A binder for this site on the Bacteroides N-acetylmuramoyl-L-alanine amidase has to cover nonpolar side chains on a helix and its neighbouring strands while accommodating the acidic and basic residues around them. Burying nonpolar surface generally pays, but taking water away from a charge is costly unless a partner replaces it.

Target sequence: MRTVHLIVIHCSATKENETFTEIELEKSHRQRGLNGIGYHYYIRRDGNIKSTRPVRKPGAHARGHNLGSIAICYEGGLNQRGVPKDTRTEWQKHSMIVLIRALLTDFPMCHICGHRDLPQIPDDNSLIEPESWLRECPCFDAAREYGYLKKEVVSY

Starting minibinder, 71 residues: MTAEELVRRLEELGFTDPDEIRDMARILLVMLEPPEDPEEERLRRHIAPRFSAETADGEELTAGEVLERIR

Computed backbone of the complex, before any changes:
């Protein structure tokens, strides 16, 4: 079993007024040369959590970071004009909290961060998104928002 | 209720995919625990997590629907 120490939050980079199903996500990733969806979980705008890659397998979501991480992607990230925005619905916010808590039961040493928080590999042309997207995804500060879910070890 | 007990009950309900069973069981364990803050408590009353999976008979059940069946 691979050692997982990080949960990485992504968005699908799709408009909040449009749907982007896990079937369409799989087609998009296969067209980029992946053997399926690169994220482990996909959270639809109604809060539905889809298991899209077995946790036992590395993801294909962040070059240099796949082996040690679990990737959660939420549907959205753009307003209706295509501008980056925190488009999470209340349902997606609730599902994200519950999913992270569930994963921390099995992987208690994980930190939570956003895709944009990761150190980037030089010459990273294999990314799904443009370089400007790397500074935006997941369009909110995931480390600040979810960091409290990881329980601190009390030292004396 | 233990994770092993939840897995067994999910198998009894007809779920067969081991990865979906494990994900559902993880979600259910959290849902059976008290909420950690008032916003989570509010959300649980009105918005349930909607992880869903399909049984061998083709029935798609959400975590909330499963929780109702195993209580």
């Amino acid at each position: 079993m691979r050692t997982v120490h990080l949960i990485v939050i992504h968005c699908s980079a799709t408009k909040e007024n449009e749907t982007f199903t896990e079937i369409e996500l799989e087609k998009s990733h296969r067209q980029r040369g992946l053997n399926g969806i690169g994220y482990h979980y996909y959270i639809r705008r109604d809060g539905n959590i889809k298991s899209t890659r077995p946790v036992r397998k590395p993801g294909a979501h962040a070059r240099g970071h796949n082996l040690g991480s679990i990737a959660i992607c939420y549907e959205g990230g753009l307003n209706q004009r295509g501008v980056p925005k925190d488009t999470r619905t209340e349902w997606q916010k609730h599902s994200m909290i519950v999913l992270i808590r569930a994963l921390l039961t099995d992987f208690p040493m994980c930190h939570i961060c956003g895709h944009r928080d990761l150190p980037q590999i030089p010459d990273d042309n294999s990314l799904i998104e443009p370089e400007s997207w790397l500074r935006e995804c997941p369009c909110f500060d995931a480390a600040r928002e979810y960091g409290y879910l990881k329980k601190e070890v009390v030292s004396y | 209720m233990t994770a092993e007990e939840l897995v067994r009950r999910l198998e009894e309900l007809g779920f067969t995919d081991p990865d979906e069973i494990r994900d559902m069981a993880r979600i259910l364990l959290v849902m059976l625990e008290p909420p950690e803050d008032p916003e989570e408590e509010r959300l649980r009353r009105h918005i349930a997590p909607r992880f869903s999976a399909e049984t061998a008979d083709g029935e798609e059940l959400t975590a909330g629907e499963v929780l109702e069946r195993i209580r």

All structures and binding effects here were computed, not measured. In the starting model, the binder's second helix reached from target Pro54 to Val98 and Asp106, its third helix lay against target Trp91 and His94, and the following loop met target Asn48 and Ile49.

The first design combined R26P with I47L, and was predicted to perform like the start. Binder Arg26, in helix 2, had formed a salt bridge with target Asp106, whereas proline rested against target Ala102. In helix 3, binder Leu47 kept the packing against target Glu90 and Trp91 but lost a backbone hydrogen bond to His94. Binder Asp23 also rearranged its hydrogen bonds, which may have compensated. The start remained the running best.

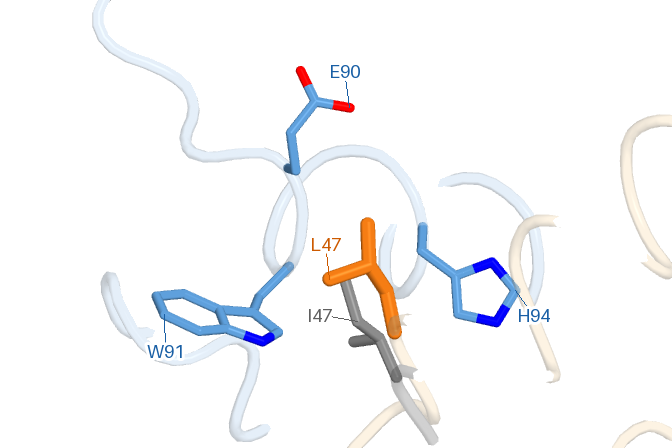
I47L beside target Glu90, Trp91 and His94, with the old side chain gray, the new one orange and target residues blue. Here and below, any dashes link polar atoms that lie close in one sampled model; the discussion ignores those that don't recur across predictions.

R26E with A48S made predicted binding weaker. Binder Ala48 had only grazed target His94, while the glutamate put a negative charge where arginine had paired with target Asp106. Repulsion is plausible, but the binder could not be placed reliably, and neither mutation was isolated.

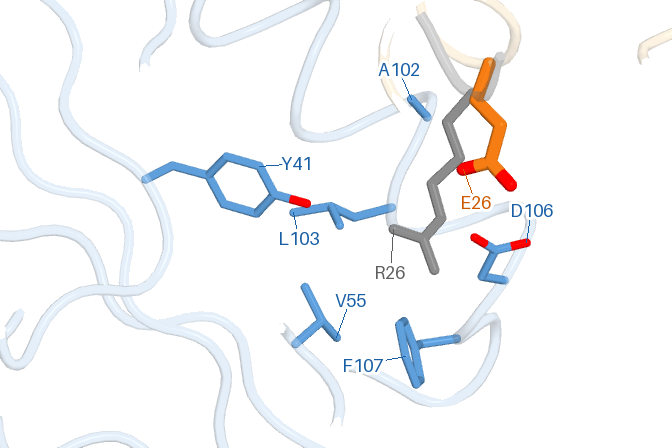
R26E with target Ala102, Leu103, Asp106 and Phe107.

For modelled binding, V30L with L43F was very harmful. Binder Val30 had nestled among target Val98, Arg101 and Ala102, and binder Leu43 had leaned on target His94. Both replacements were still hydrophobic but larger, so I suspect crowding, though there was no dependable structure to confirm it.

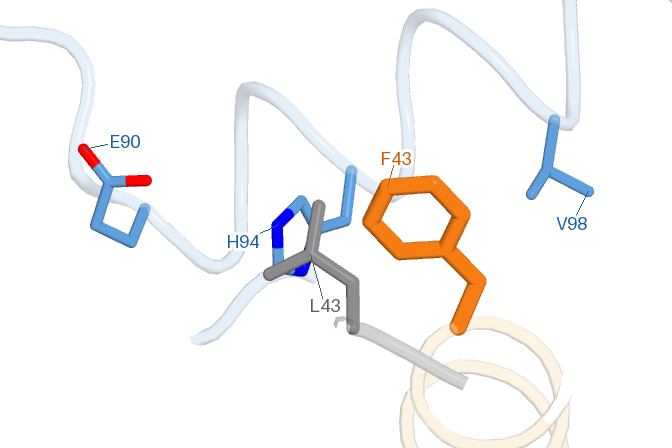
L43F near target Glu90, His94 and Val98.

I'd call R26I, made alone, a heavy loser for predicted binding. Isoleucine could not supply the salt bridge to target Asp106, and no convincing binding arrangement emerged. Yet the proline design had also lacked that bridge and held level, so the missing charge cannot be the whole explanation.

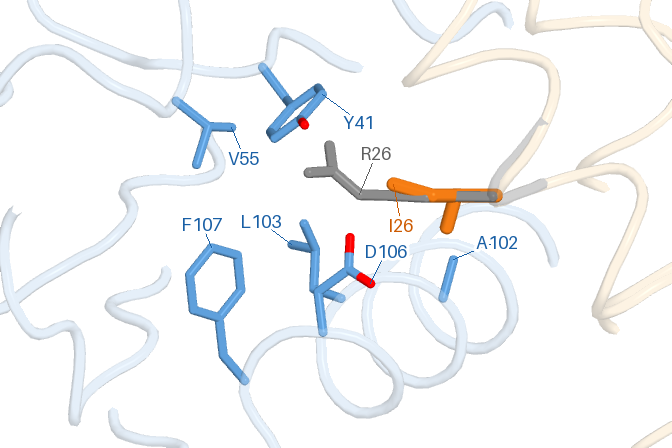
R26I laid onto the earlier design's pose, near target Ala102, Leu103 and Asp106.

With R26W and R42K, the binder was predicted to fall far short of the running best. The original arginines had paired with target Asp106 and Glu90, respectively. Lysine preserved the charge with less reach, while tryptophan substituted a bulky, rigid ring. Either could have disturbed the fit, but the new contacts were too uncertain to interpret.

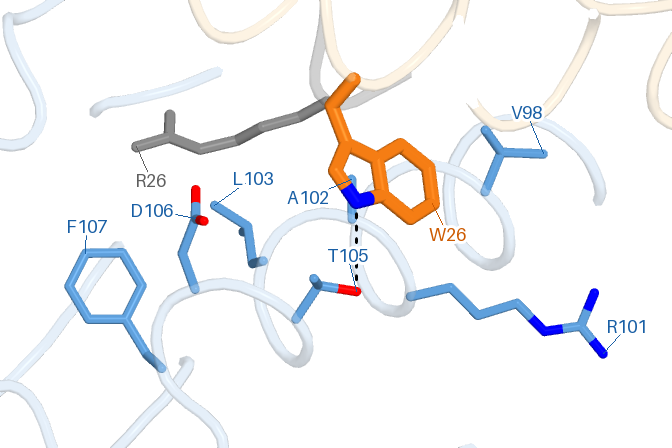
R26W among target Arg101, Ala102, Thr105 and Asp106.

I27W made computed binding much weaker. Binder Ile27, in helix 2, had lightly brushed target Ile49, Val98, Leu99 and Ala102. Such loose contact can look like a cavity waiting to be filled, but the tryptophan design found no trustworthy placement. My inference is that the ring needed more room than was available.

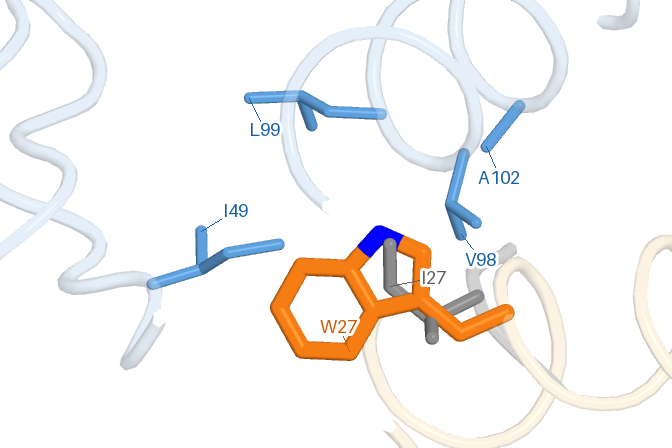
I27W facing target Ile49, Val98, Leu99 and Ala102.

For predicted binding, D19E with E36Q was essentially inconsequential. The longer acid at binder position 19, in helix 2, still touched target Pro54 and paired with Arg56. In the binder's loop, Gln36 stayed against target Arg101 but gave up the salt bridges to Arg101 and Lys151. Those bridges may have contributed little, as often happens when water competes for charges. The starting sequence still stood.

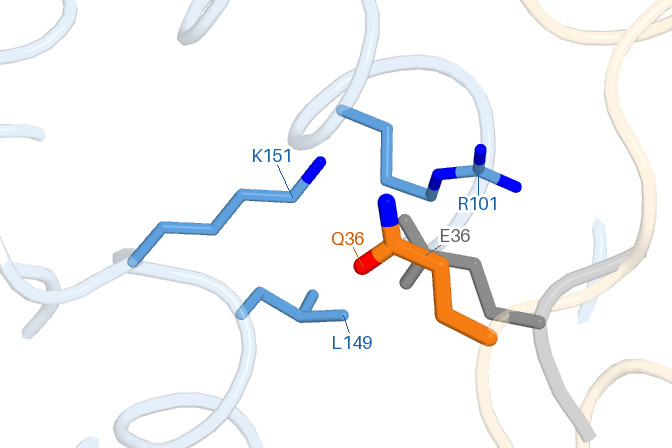
E36Q near target Arg101, Leu149 and Lys151.

I'd call E36R with R45A a big winner for predicted binding, and this design became the running best. Binder residue 36 traded its salt bridges with target Arg101 and Lys151 for one with Glu152, despite remaining near the positive Arg101. Binder position 45, in helix 3, had no persistent target contact before or after.

The binder also shifted. Its His46 now packed against target Trp91 and hydrogen-bonded to that residue's backbone, its Arg44 was no longer close to target Arg101, and its Arg42 lost the bridge to target Glu90. The gain may have come from this reseating of helix 3, and I can't assign it to either mutation alone.

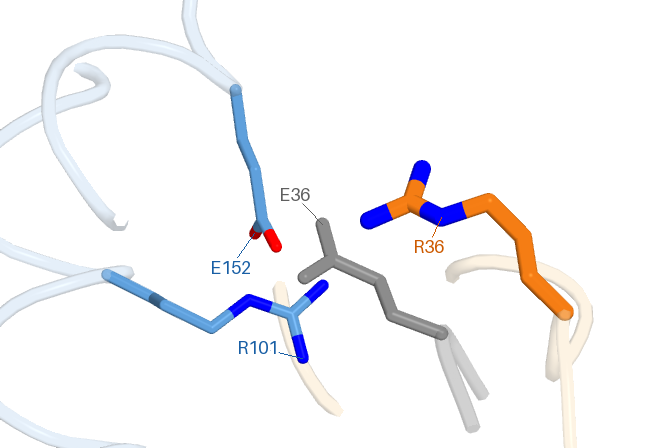
E36R with target Arg101 and Glu152, the old binder laid onto the new pose.

Adding A3L gave a binder predicted to outperform the running best, and it was carried forward. Alanine at this helix 1 position had made no lasting contact, whereas leucine reached target Asp106. The longer side chain probably added some packing at the edge of the interface.

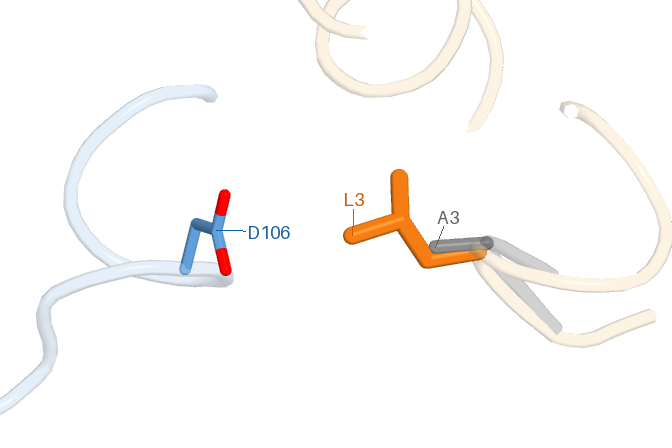
A3L beside target Asp106.

L29P made modelled binding far weaker. Binder Leu29 had only skimmed target Thr105, and proline lost even that. More telling was its location within helix 2, where proline cannot donate the usual backbone hydrogen bond. A distorted helix could explain why the binder moved, breaking its Glu40 salt bridge to target Arg101 and its His46 hydrogen bond to target Trp91.

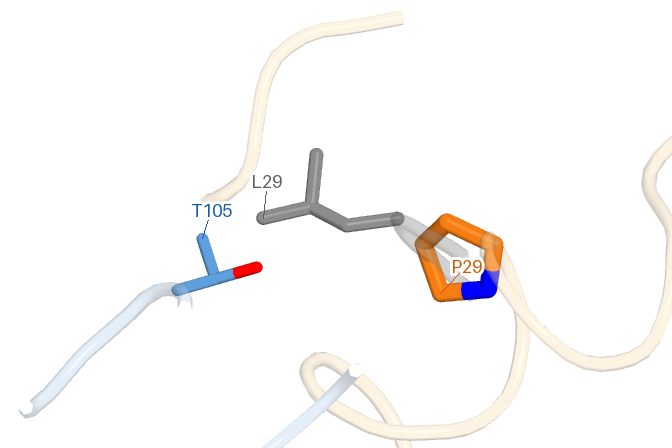
L29P beside target Thr105.

For binding to the target, R36Q with F51R was predicted to be very damaging. Locally, things looked attractive: binder Gln36 lay against target Arg101 without charge repulsion, and the binder's loop residue Arg51 kept phenylalanine's contact with target Ile49 while hydrogen-bonding to its backbone and to target Ser51. However, the binder shifted, and its His46 lost hold of target Trp91 and His94. The new polar contacts apparently did not repay that loss.

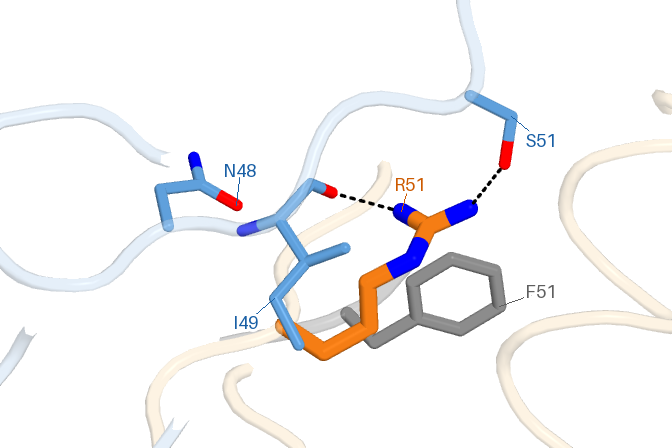
F51R with target Asn48, Ile49 and Ser51.

L43N with R50K was, by prediction, a major loser. Binder Asn43 still touched target His94 but offered less nonpolar surface than leucine. Binder Arg50 had lain along target Gly47 and Asn48, hydrogen-bonding to the Asp46 backbone and pairing backbone to backbone with Ile49. Lysine retained only the Asn48 contact, so conserving charge did not conserve the interactions. Binder His46 also lost hydrogen bonds to target Trp91 and Ser95.

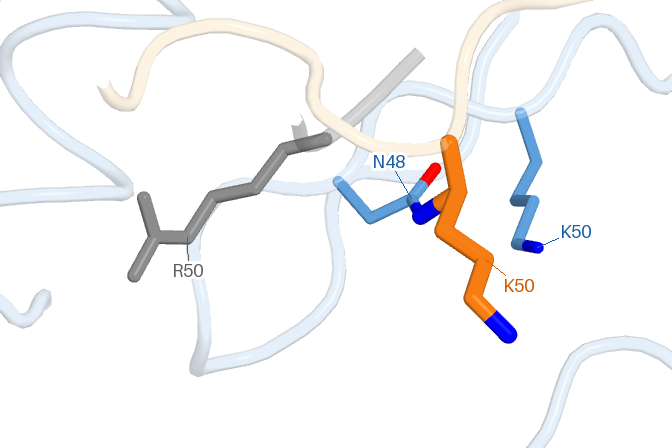
R50K near target Asn48 and Lys50, the old binder laid onto the new pose.

The design carrying E33F and R36I underperformed the running best in the prediction. Binder Glu33 had made glancing contact with target Lys151, and phenylalanine found no consistent partner. Binder Ile36 avoided arginine's proximity to target Arg101 and touched Glu152, but could not complement its charge. Hydrophobic groups probably suited this charged rim poorly.

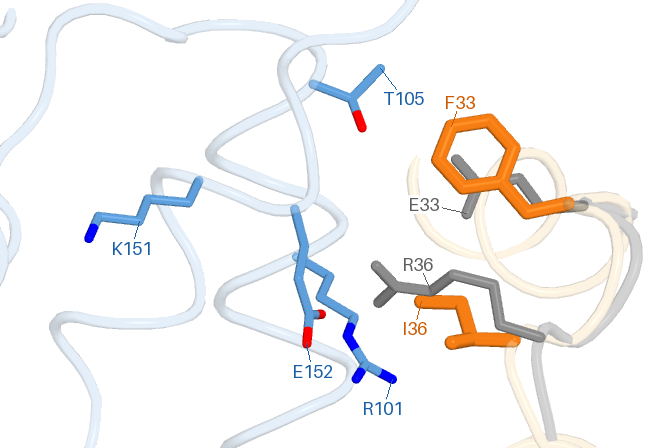
R36I and E33F near target Arg101, Thr105, Lys151 and Glu152.

E40W with F51V left expected binding about the same, and neither was kept. In helix 3, binder Trp40 gave up glutamate's salt bridge to target Arg101 without gaining a stable contact. Binder Val51 still packed against target Ile49. This suggests that the bridge was dispensable here and that a smaller hydrophobe could serve at position 51, though opposing effects might have cancelled.

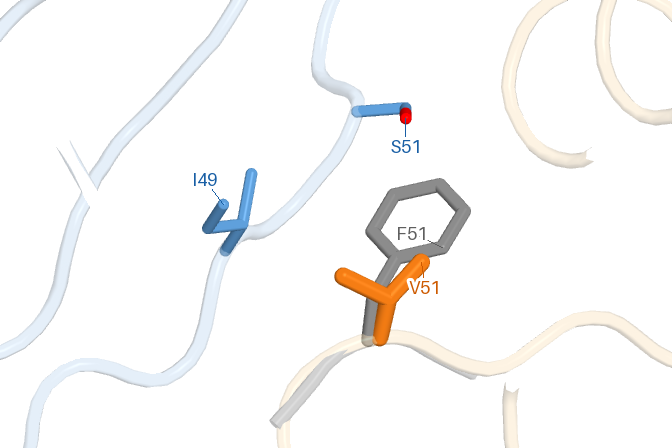
F51V beside target Ile49 and Ser51.

For computed binding, E33A with E40D was beneficial, and both joined the running best. Binder Ala33 dropped the marginal contact with target Lys151, while binder Asp40 maintained the salt bridge to target Arg101. A shorter acid may lose less freedom on pairing, or removing a poorly used charge may have helped. The contacts don't settle it.

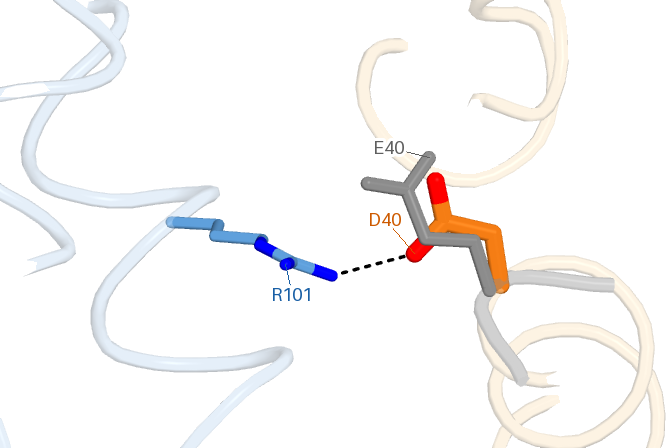
E40D beside target Arg101.

I'd call D23T with R50I a severe loser for modelled binding. Binder Thr23, in helix 2, still touched target Tyr41 but lost aspartate's hydrogen bonds to Tyr41 and Ser51. Binder Ile50 exchanged arginine's hydrogen bonds for packing against target Ile49 and Val98. The binder moved, and its His46 again lost contacts with target Trp91 and His94. Nonpolar packing seemingly could not replace the polar interactions that had positioned it.

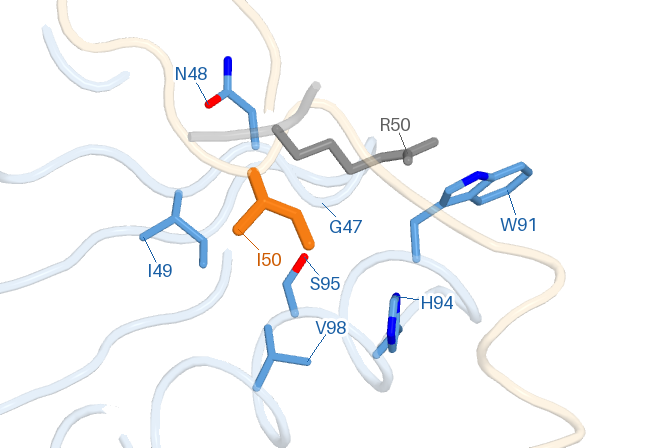
R50I among target Gly47, Asn48, Ile49 and Val98.

The best design overall carried A3L, E33A, E36R, E40D and R45A. It was predicted to bind far better than the start, with a confidently modelled interface.

Final sequence: MTLEELVRRLEELGFTDPDEIRDMARILLVMLAPPRDPEDERLRAHIAPRFSAETADGEELTAGEVLERIR

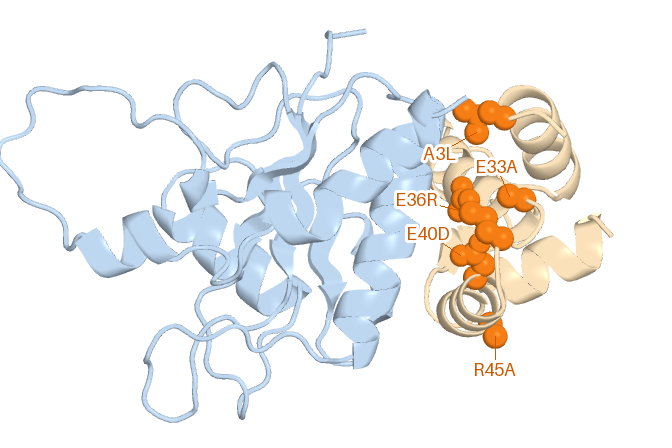
The whole final complex, with the target pale blue, the binder pale orange and side chains that differ from the start as orange spheres.

The predictions favored a binder with moderately sized aliphatic residues at the centre: Ile27, Val30, Leu43 and Ile47, facing the region around target Val98. Around them, binder Asp19 paired with target Arg56, Asp23 hydrogen-bonded to target Tyr41 and Ser51, Arg22 and Arg26 met target Asp106, and Asp40 met target Arg101. I would keep binder Arg50 along the target strand, a hydrophobe at position 51, and His46 against target Trp91 and Ser95, since several large predicted losses coincided with disruption of that histidine's contacts. Binder Leu3 and Arg36 arrived with improvements, although neither was among the final model's main contacts.

The predictions argued against designs with bulkier central side chains, proline at binder position 29, hydrophobes at both 33 and 36, or most of the replacements tried for Arg26. Above all, they favored keeping helix 3 seated against the target while the surrounding hydrogen bonds stayed intact.